# Side-chain changes in a minibinder against a DUF2007 protein

The binder covers a face of β-sheet and its bordering loops on a DUF2007 domain-containing protein from Acidimicrobiales. This surface offers aromatic and aliphatic side chains, flanked by charged ones. All structures and binding outcomes described here come from computation, not measurement.

Target sequence: MGWFARRKAAGVEHEEHEEPVVIDLGLQKGFEVEYQVSRLHELGLEVFLLAQSENPRLGDLFPKHCRLYVPPADVPRVRAELEAVGLL

Starting binder: SEEELLKILVSIALKLRSGEMSAKEVAEEIRRILKEFTGGKLSEEQYVDIADWALAVMRDGEVESEEELREVLRQLIRYVISIMELANA

Predicted structure:
Amino acid sequence: MGWFARRKAAGVEHEEHEEPVVIDLGLQKGFEVEYQVSRLHELGLEVFLLAQSENPRLGDLFPKHCRLYVPPADVPRVRAELEAVGLL
Amino acid sequence: SEEELLKILVSIALKLRSGEMSAKEVAEEIRRILKEFTGGKLSEEQYVDIADWALAVMRDGEVESEEELREVLRQLIRYVISIMELANA
């Protein structure tokens, strides 16, 4: 179930410019972040990981600028989980 | 077909940034395109959620160039594919 459905259940209608909150994880090795994102999904926290290369010609062995797109209602819990594992 | 979807999404992102399309128009168009790509196999809530993620990525100030848009939107497409694969398992 998506975060818009949760907002509708609470009586809040979807706005045209509704956006997720972005949590900036900085430069990270992708597999480390992907593992933690998988754990977040198991907890029912629907987050989207975006891993952006500083130079697209560099391979996957180089760290990427990782940002996590998080529904606003889930931000406190997601931050707590990330802090617990040292990603914040 | 994945590459064709990518080209379409990048084109939409550029139209959004130029003001040729509004955020509402973009979200509606992405939902329509995703329904075609997935054969309508996801839920309406999933299409709404994925389209909103796509819109947020297209408006992300850290994603500046067309090449950067291609990199990040490919990740979104791969996420959609992974969701479809889970729904079919």
């Amino acid at each position: 179930m998506g975060w818009f459905a949760r907002r509708k259940a609470a009586g809040v209608e979807h706005e045209e410019h509704e956006e997720p909150v972005v949590i900036d994880l900085g430069l990270q090795k992708g597999f480390e972040v992907e593992y933690q994102v998988s754990r977040l999904h198991e907890l029912g926290l629907e987050v989207f990981l975006l891993a952006q290369s500083e130079n697209p010609r560099l391979g996957d062995l180089f760290p990427k600028h990782c940002r996590l797109y998080v529904p606003p209602a889930d931000v406190p819990r997601v931050r707590a989980e990330l802090e617990a594992v040292g990603l914040l | 077909s994945e590459e064709e979807l990518l080209k379409i999404l990048v084109s939409i992102a550029l139209k959004l940034r130029s003001g040729e399309m509004s955020a509402k128009e973009v979200a509606e168009e992405i939902r329509r395109i995703l329904k075609e790509f997935t054969g309508g196999k996801l839920s309406e809530e999933q299409y709404v959620d994925i389209a909103d993620w796509a819109l947020a990525v297209m408006r992300d100030g850290e994603v500046e160039s067309e090449e950067e848009l291609r990199e990040v939107l490919r990740q979104l497409i791969r996420y959609v594919i992974s969701i479809m694969e889970l729904a079919n398992a």

The starting binder docks mainly through its third and fourth helices. On helix 3, W53 lies against target P20, F48, Y69 and P71. On helix 4, V72 meets target L50 and Q52, while L76 and Y79 rest on target F48. Between the helices, binder D60 forms a salt bridge with target R67. Each design below changes the current lead, the best binder so far, and is compared with it.

## A56E and Q75N

With A to E at position 56 and Q to N at position 75, predicted affinity falls. In the starting binder, A56 sits against target P20 and Y69, and Q75 hydrogen-bonds to the backbone of target A51. Glutamate may crowd the first site and asparagine may be too short for the second, but the variant cannot be placed reliably. The starting binder remains the current lead.

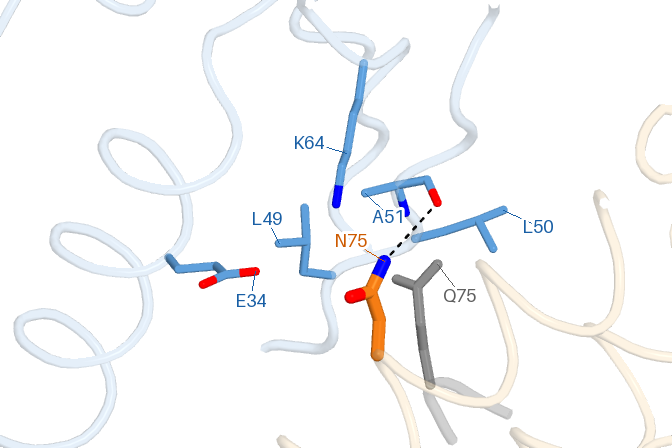
Q to N at position 75 near target L50 and A51, with the old side chain gray, the new one orange and target residues blue. Here and below, any dashes link polar atoms that lie close in one sampled model; a bond that most other predictions lack is treated as absent in the text.

## D52S and L86R

Predicted affinity rises with D to S at position 52 and L to R at position 86. On helix 3, D52 leans on target F4, whereas serine only grazes target residues 17 to 20. On helix 4, L86 has no steady partner, but arginine reaches target H41 and forms a salt bridge with target E46. Both changes plausibly suit an acidic surface, and both are carried forward.

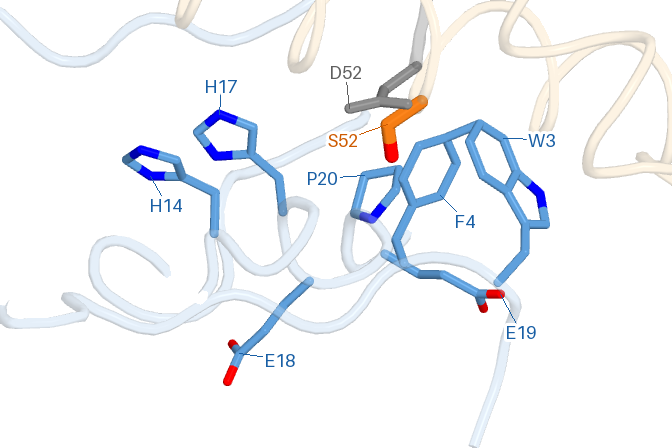
D to S at position 52, with target F4 and H17 through P20.

## D49S and V72I

Next come D to S at position 49 and V to I at position 72, and predicted affinity rises sharply. The binder adopts a different pose. Its D49 hydrogen bond to target H17 gives way to a serine that just brushes target P71 and P72. The larger I72 keeps valine's contact with target L50 and adds Q52. Reduced negative charge, fuller packing and the new pose may all contribute. This design becomes the current lead.

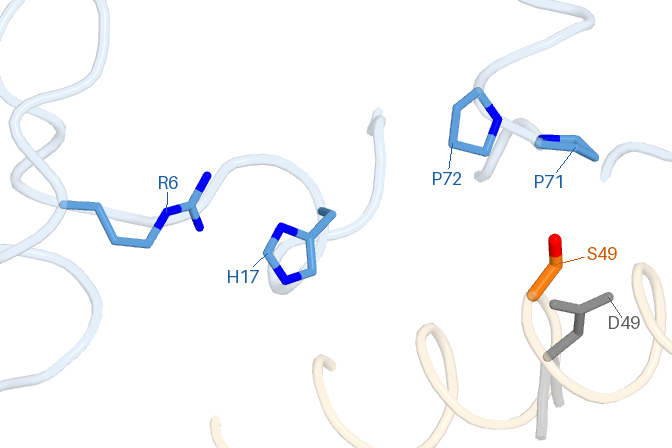
D to S at position 49, with target H17, P71 and P72.

## W53L and Q75M

Changing W to L at position 53 and Q to M at position 75 makes predicted affinity fall steeply. The tryptophan spans target P20, F48, Y69, V70 and P71; leucine, in a shifted pose, reaches only F48 and Y69. Methionine cannot reproduce glutamine's hydrogen bond to the backbone of target A51. Either loss could matter, and neither change is kept.

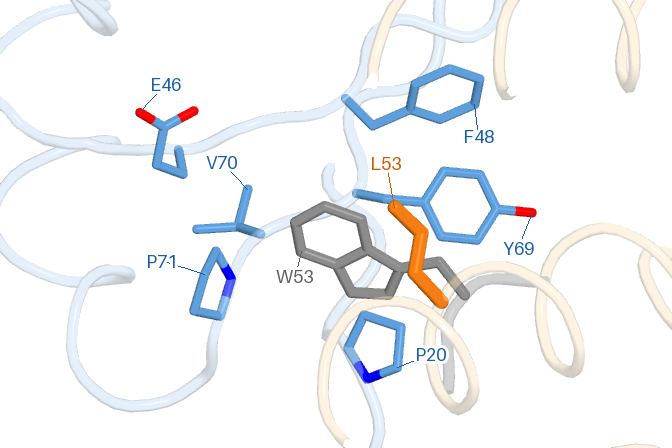
W to L at position 53, with target P20, F48, Y69 and P71.

## Y79V and R86K

Y to V at position 79, paired with R to K at position 86, brings a large fall in predicted affinity. In the current lead, Y79 covers target V47 and F48 and hydrogen-bonds to E46, while binder R86 engages target H41 and E46. Keeping the positive charge is not enough here, though without a dependable pose the new contacts are unknown.

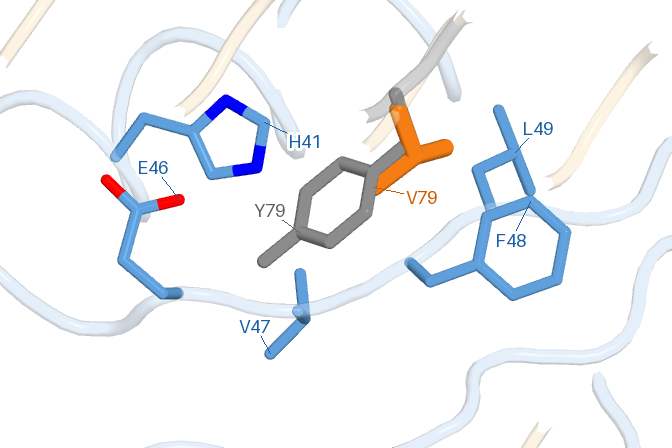
Y to V at position 79, laid onto the current lead's pose beside target E46, V47 and F48.

## S49R and L76F

With S to R at position 49 and L to F at position 76, predicted affinity rises. Like the serine, R49 hardly meets the target, but its charge lies near target E46. Phenylalanine keeps leucine's contact with target F48 and may fit that ring better. The pose shifts, bringing binder A56 and V57 against target Y69, with a hydrogen bond from the A56 backbone. Both changes join the current lead.

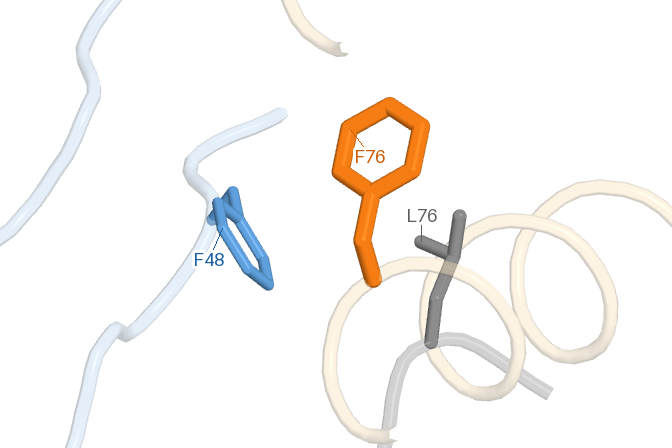
L to F at position 76, beside target F48.

## S52F and R86Y

Predicted affinity falls sharply on changing S to F at position 52 and R to Y at position 86. In the current lead, S52 hydrogen-bonds to the backbone of target E18; phenylalanine merely skims target E15 and E19. Tyrosine touches target H41 and E42 but forfeits arginine's salt bridge to E46. Binder R49 takes up that bridge in a shifted pose, apparently without compensating.

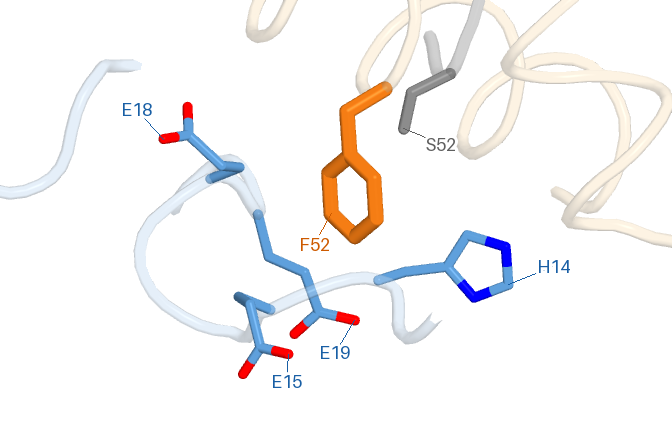
S to F at position 52, with target E15, E18 and E19.

## I72M and Y79A

Combining I to M at position 72 with Y to A at position 79 gives a steep fall in predicted affinity. Methionine retains isoleucine's partners, target L50 and Q52. Alanine still touches target F48 but loses H41, V47 and the hydrogen bond to the E46 backbone, making the missing tyrosine the likelier cause.

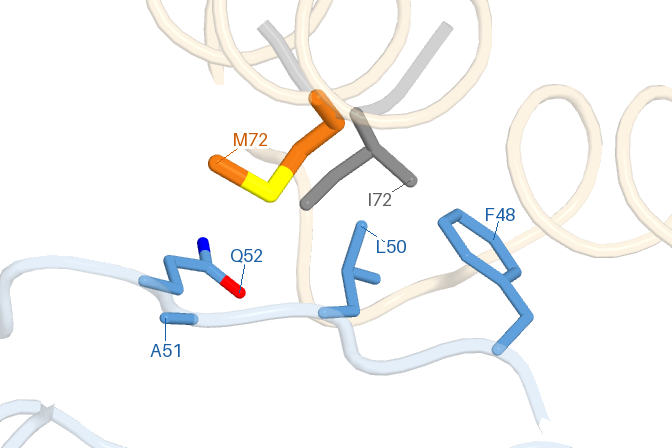
I to M at position 72, with target L50 and Q52.

## Q75H and Y79R

This design carries Q to H at position 75 and Y to R at position 79, and its predicted affinity falls far. The original side chains both hydrogen-bond to the target's backbone, at A51 and E46 respectively. Their replacements may not match that geometry, but the modelled pose is too uncertain to tell.

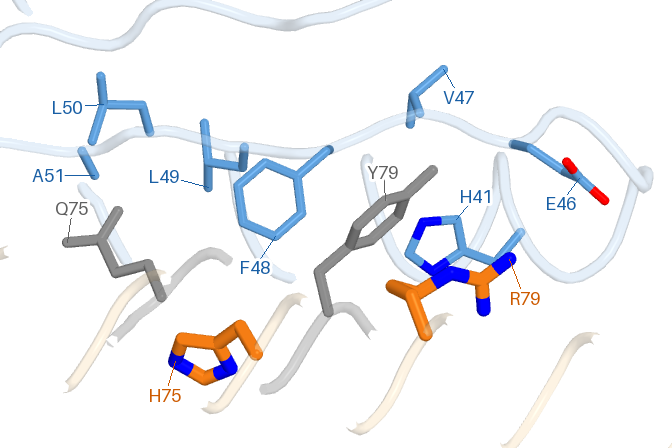
Q to H at position 75 and Y to R at position 79, along target E46 through A51.

## V48R and W53L

With V to R at position 48 and W to L at position 53, predicted affinity falls. Neither side chain at binder position 48 has a lasting target contact. Leucine again holds target F48 and Y69 while giving up P20, V70 and P71, which suggests that this site rewards the breadth of tryptophan's indole ring.

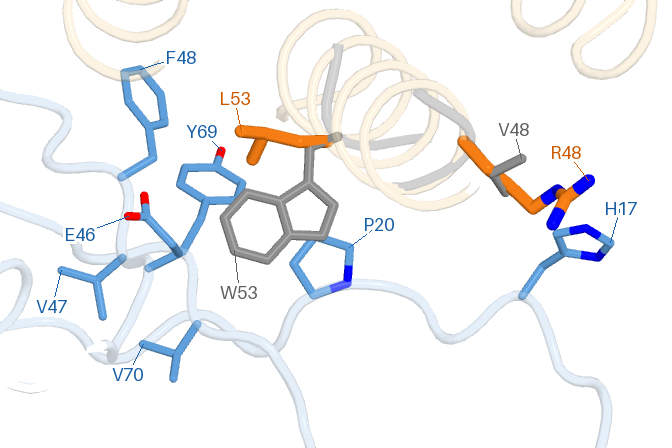
V to R at position 48 and W to L at position 53, with target P20, F48 and Y69.

## A56P and Y79W

A fall in predicted affinity follows A to P at position 56 and Y to W at position 79. Proline keeps alanine's packing against target P20 and Y69. Tryptophan still covers target V47 and F48 and hydrogen-bonds to E46 and the V47 backbone, though it leaves H41. These contacts explain little; proline, which lacks a backbone NH, may strain helix 3.

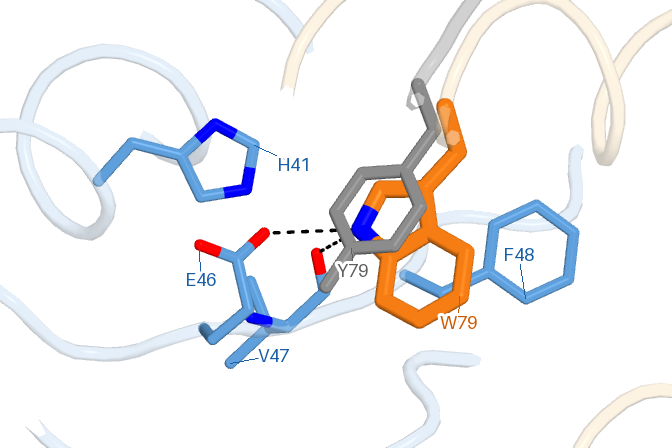
Y to W at position 79, with target H41, E46, V47 and F48.

## V57F and I72Q

After V to F at position 57 and I to Q at position 72, predicted affinity falls heavily. Phenylalanine keeps target Y69 but trades F48 for L50, and neighbouring binder A56 comes away from Y69. Glutamine loses target Q52 and sets a polar amide against nonpolar L50. Both crowding and mismatched polarity are plausible causes.

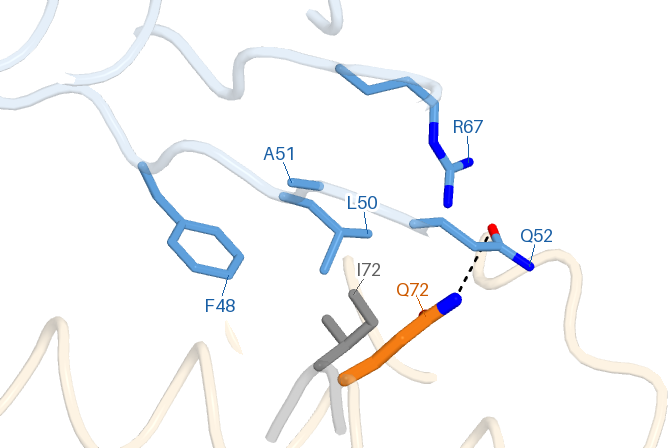
I to Q at position 72, with target L50, Q52 and R67.

## F76V and Y79S

F to V at position 76 and Y to S at position 79 together produce a large fall in predicted affinity. Both smaller residues still touch target F48, but serine loses tyrosine's other partners. The pose shifts, and binder W53 leaves target Y69, V70 and P71, so the rings of helix 4 may also help seat helix 3.

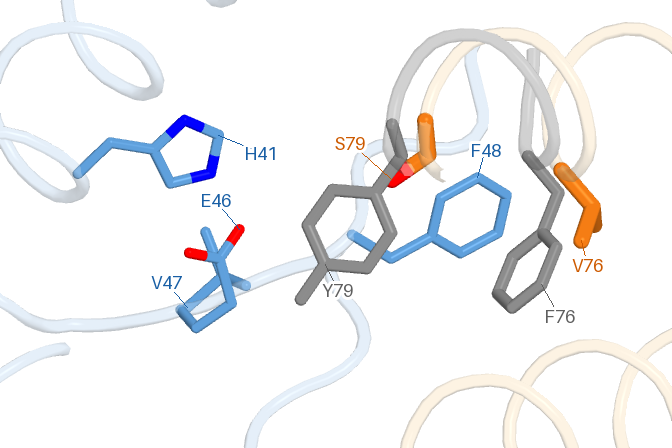
F to V at position 76 and Y to S at position 79, with target E46, V47 and F48.

## V57S and R86Y

Predicted affinity falls with V to S at position 57 and R to Y at position 86. Valine rests on target F48 and Y69, which serine scarcely reaches. Tyrosine again exchanges the salt bridge with target E46 for contact with E42. Binder Q46 and R49 both pick up target E46, perhaps softening the loss.

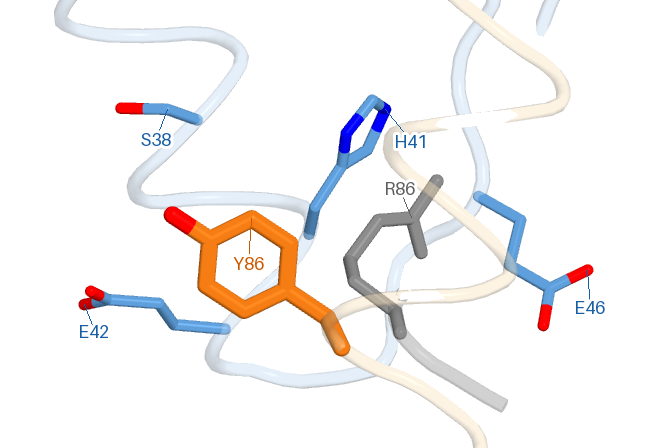
R to Y at position 86, with target H41, E42 and E46.

## Y79R and R86E

For Y to R at position 79 with R to E at position 86, predicted affinity falls steeply. R79 touches target H41 and F48 and forms a salt bridge with E46, but lacks tyrosine's backbone hydrogen bond and V47 contact. Binder E86 has no steady partner, possibly because target E46 repels it. Relocating the salt bridge does not appear to replace the original arrangement.

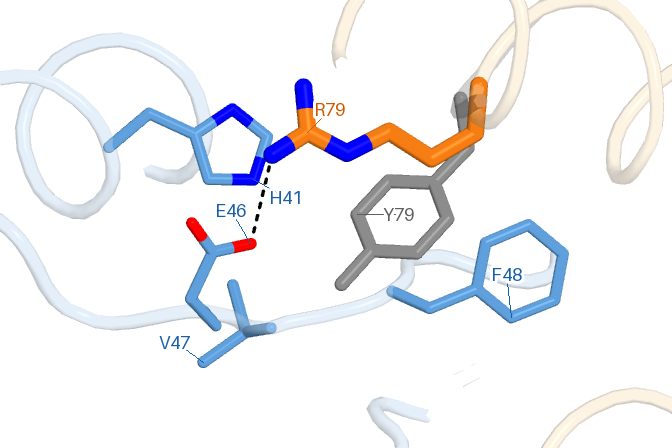
Y to R at position 79, with target H41, E46 and F48.

## V48D and Y79A

With V to D at position 48 and Y to A at position 79, predicted affinity falls sharply. Aspartate gains a contact with target H17 that valine lacks, but adds negative charge near an acidic stretch. Alanine again keeps only target F48, and binder W53 slips from target Y69 and V70. The resemblance to the earlier alanine design points toward position 79.

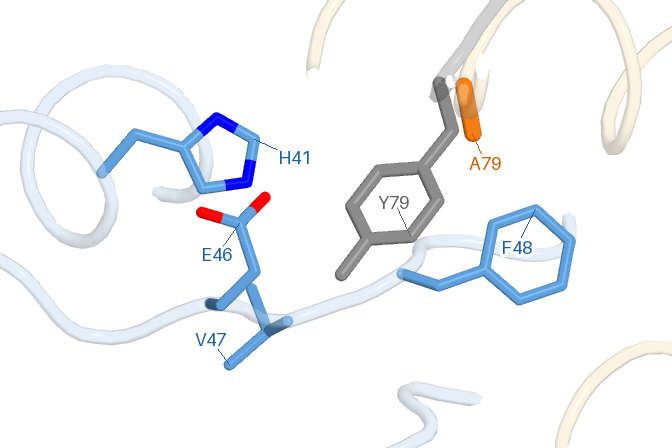
Y to A at position 79, with target H41, E46, V47 and F48.

## The highest-ranked design

The best design carries R49, S52, I72, F76 and R86. Its interface is modelled with confidence, and its predicted affinity is far above that of the starting binder.

Final binder: SEEELLKILVSIALKLRSGEMSAKEVAEEIRRILKEFTGGKLSEEQYVRIASWALAVMRDGEVESEEELREILRQFIRYVISIMERANA

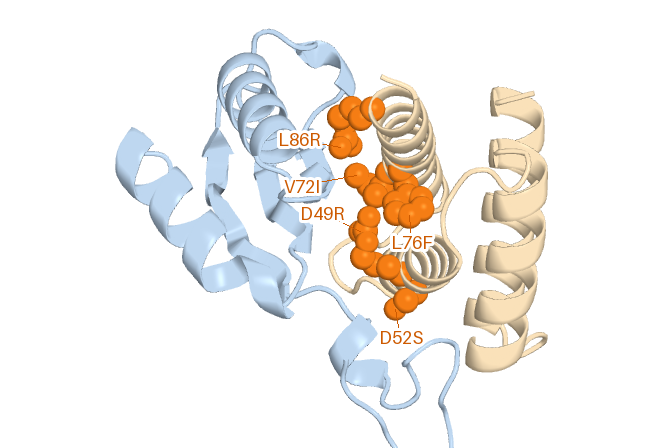
The final complex, with the target pale blue, the binder pale orange and side chains that differ from the start as orange spheres.

## What the target wants from a binder

The predictions favor broad aromatic cover of target F48 by binder W53, F76 and Y79, with W53 extending to target P20, Y69 and P71. Around these rings they favor nonpolar side chains of fitting size: small A56 and V57 against target Y69, and I72 against target L50. Because the changes come in pairs, each positional preference is an inference.

Polar contacts complete the favored interface. Binder S52, Q75 and Y79 hydrogen-bond to the target's backbone at E18, A51 and E46, and binder R86 pairs with the target E46 side chain. Binder D60 pairs with target R67, although no design tests it.

The predictions disfavor shrinking W53, replacing Y79 or R86, or giving up the hydrogen bonds of S52 and Q75. They also argue against polar residues at binder positions 57 and 72, a bulky ring at 57, proline or glutamate at 56, and negative charge facing target E46.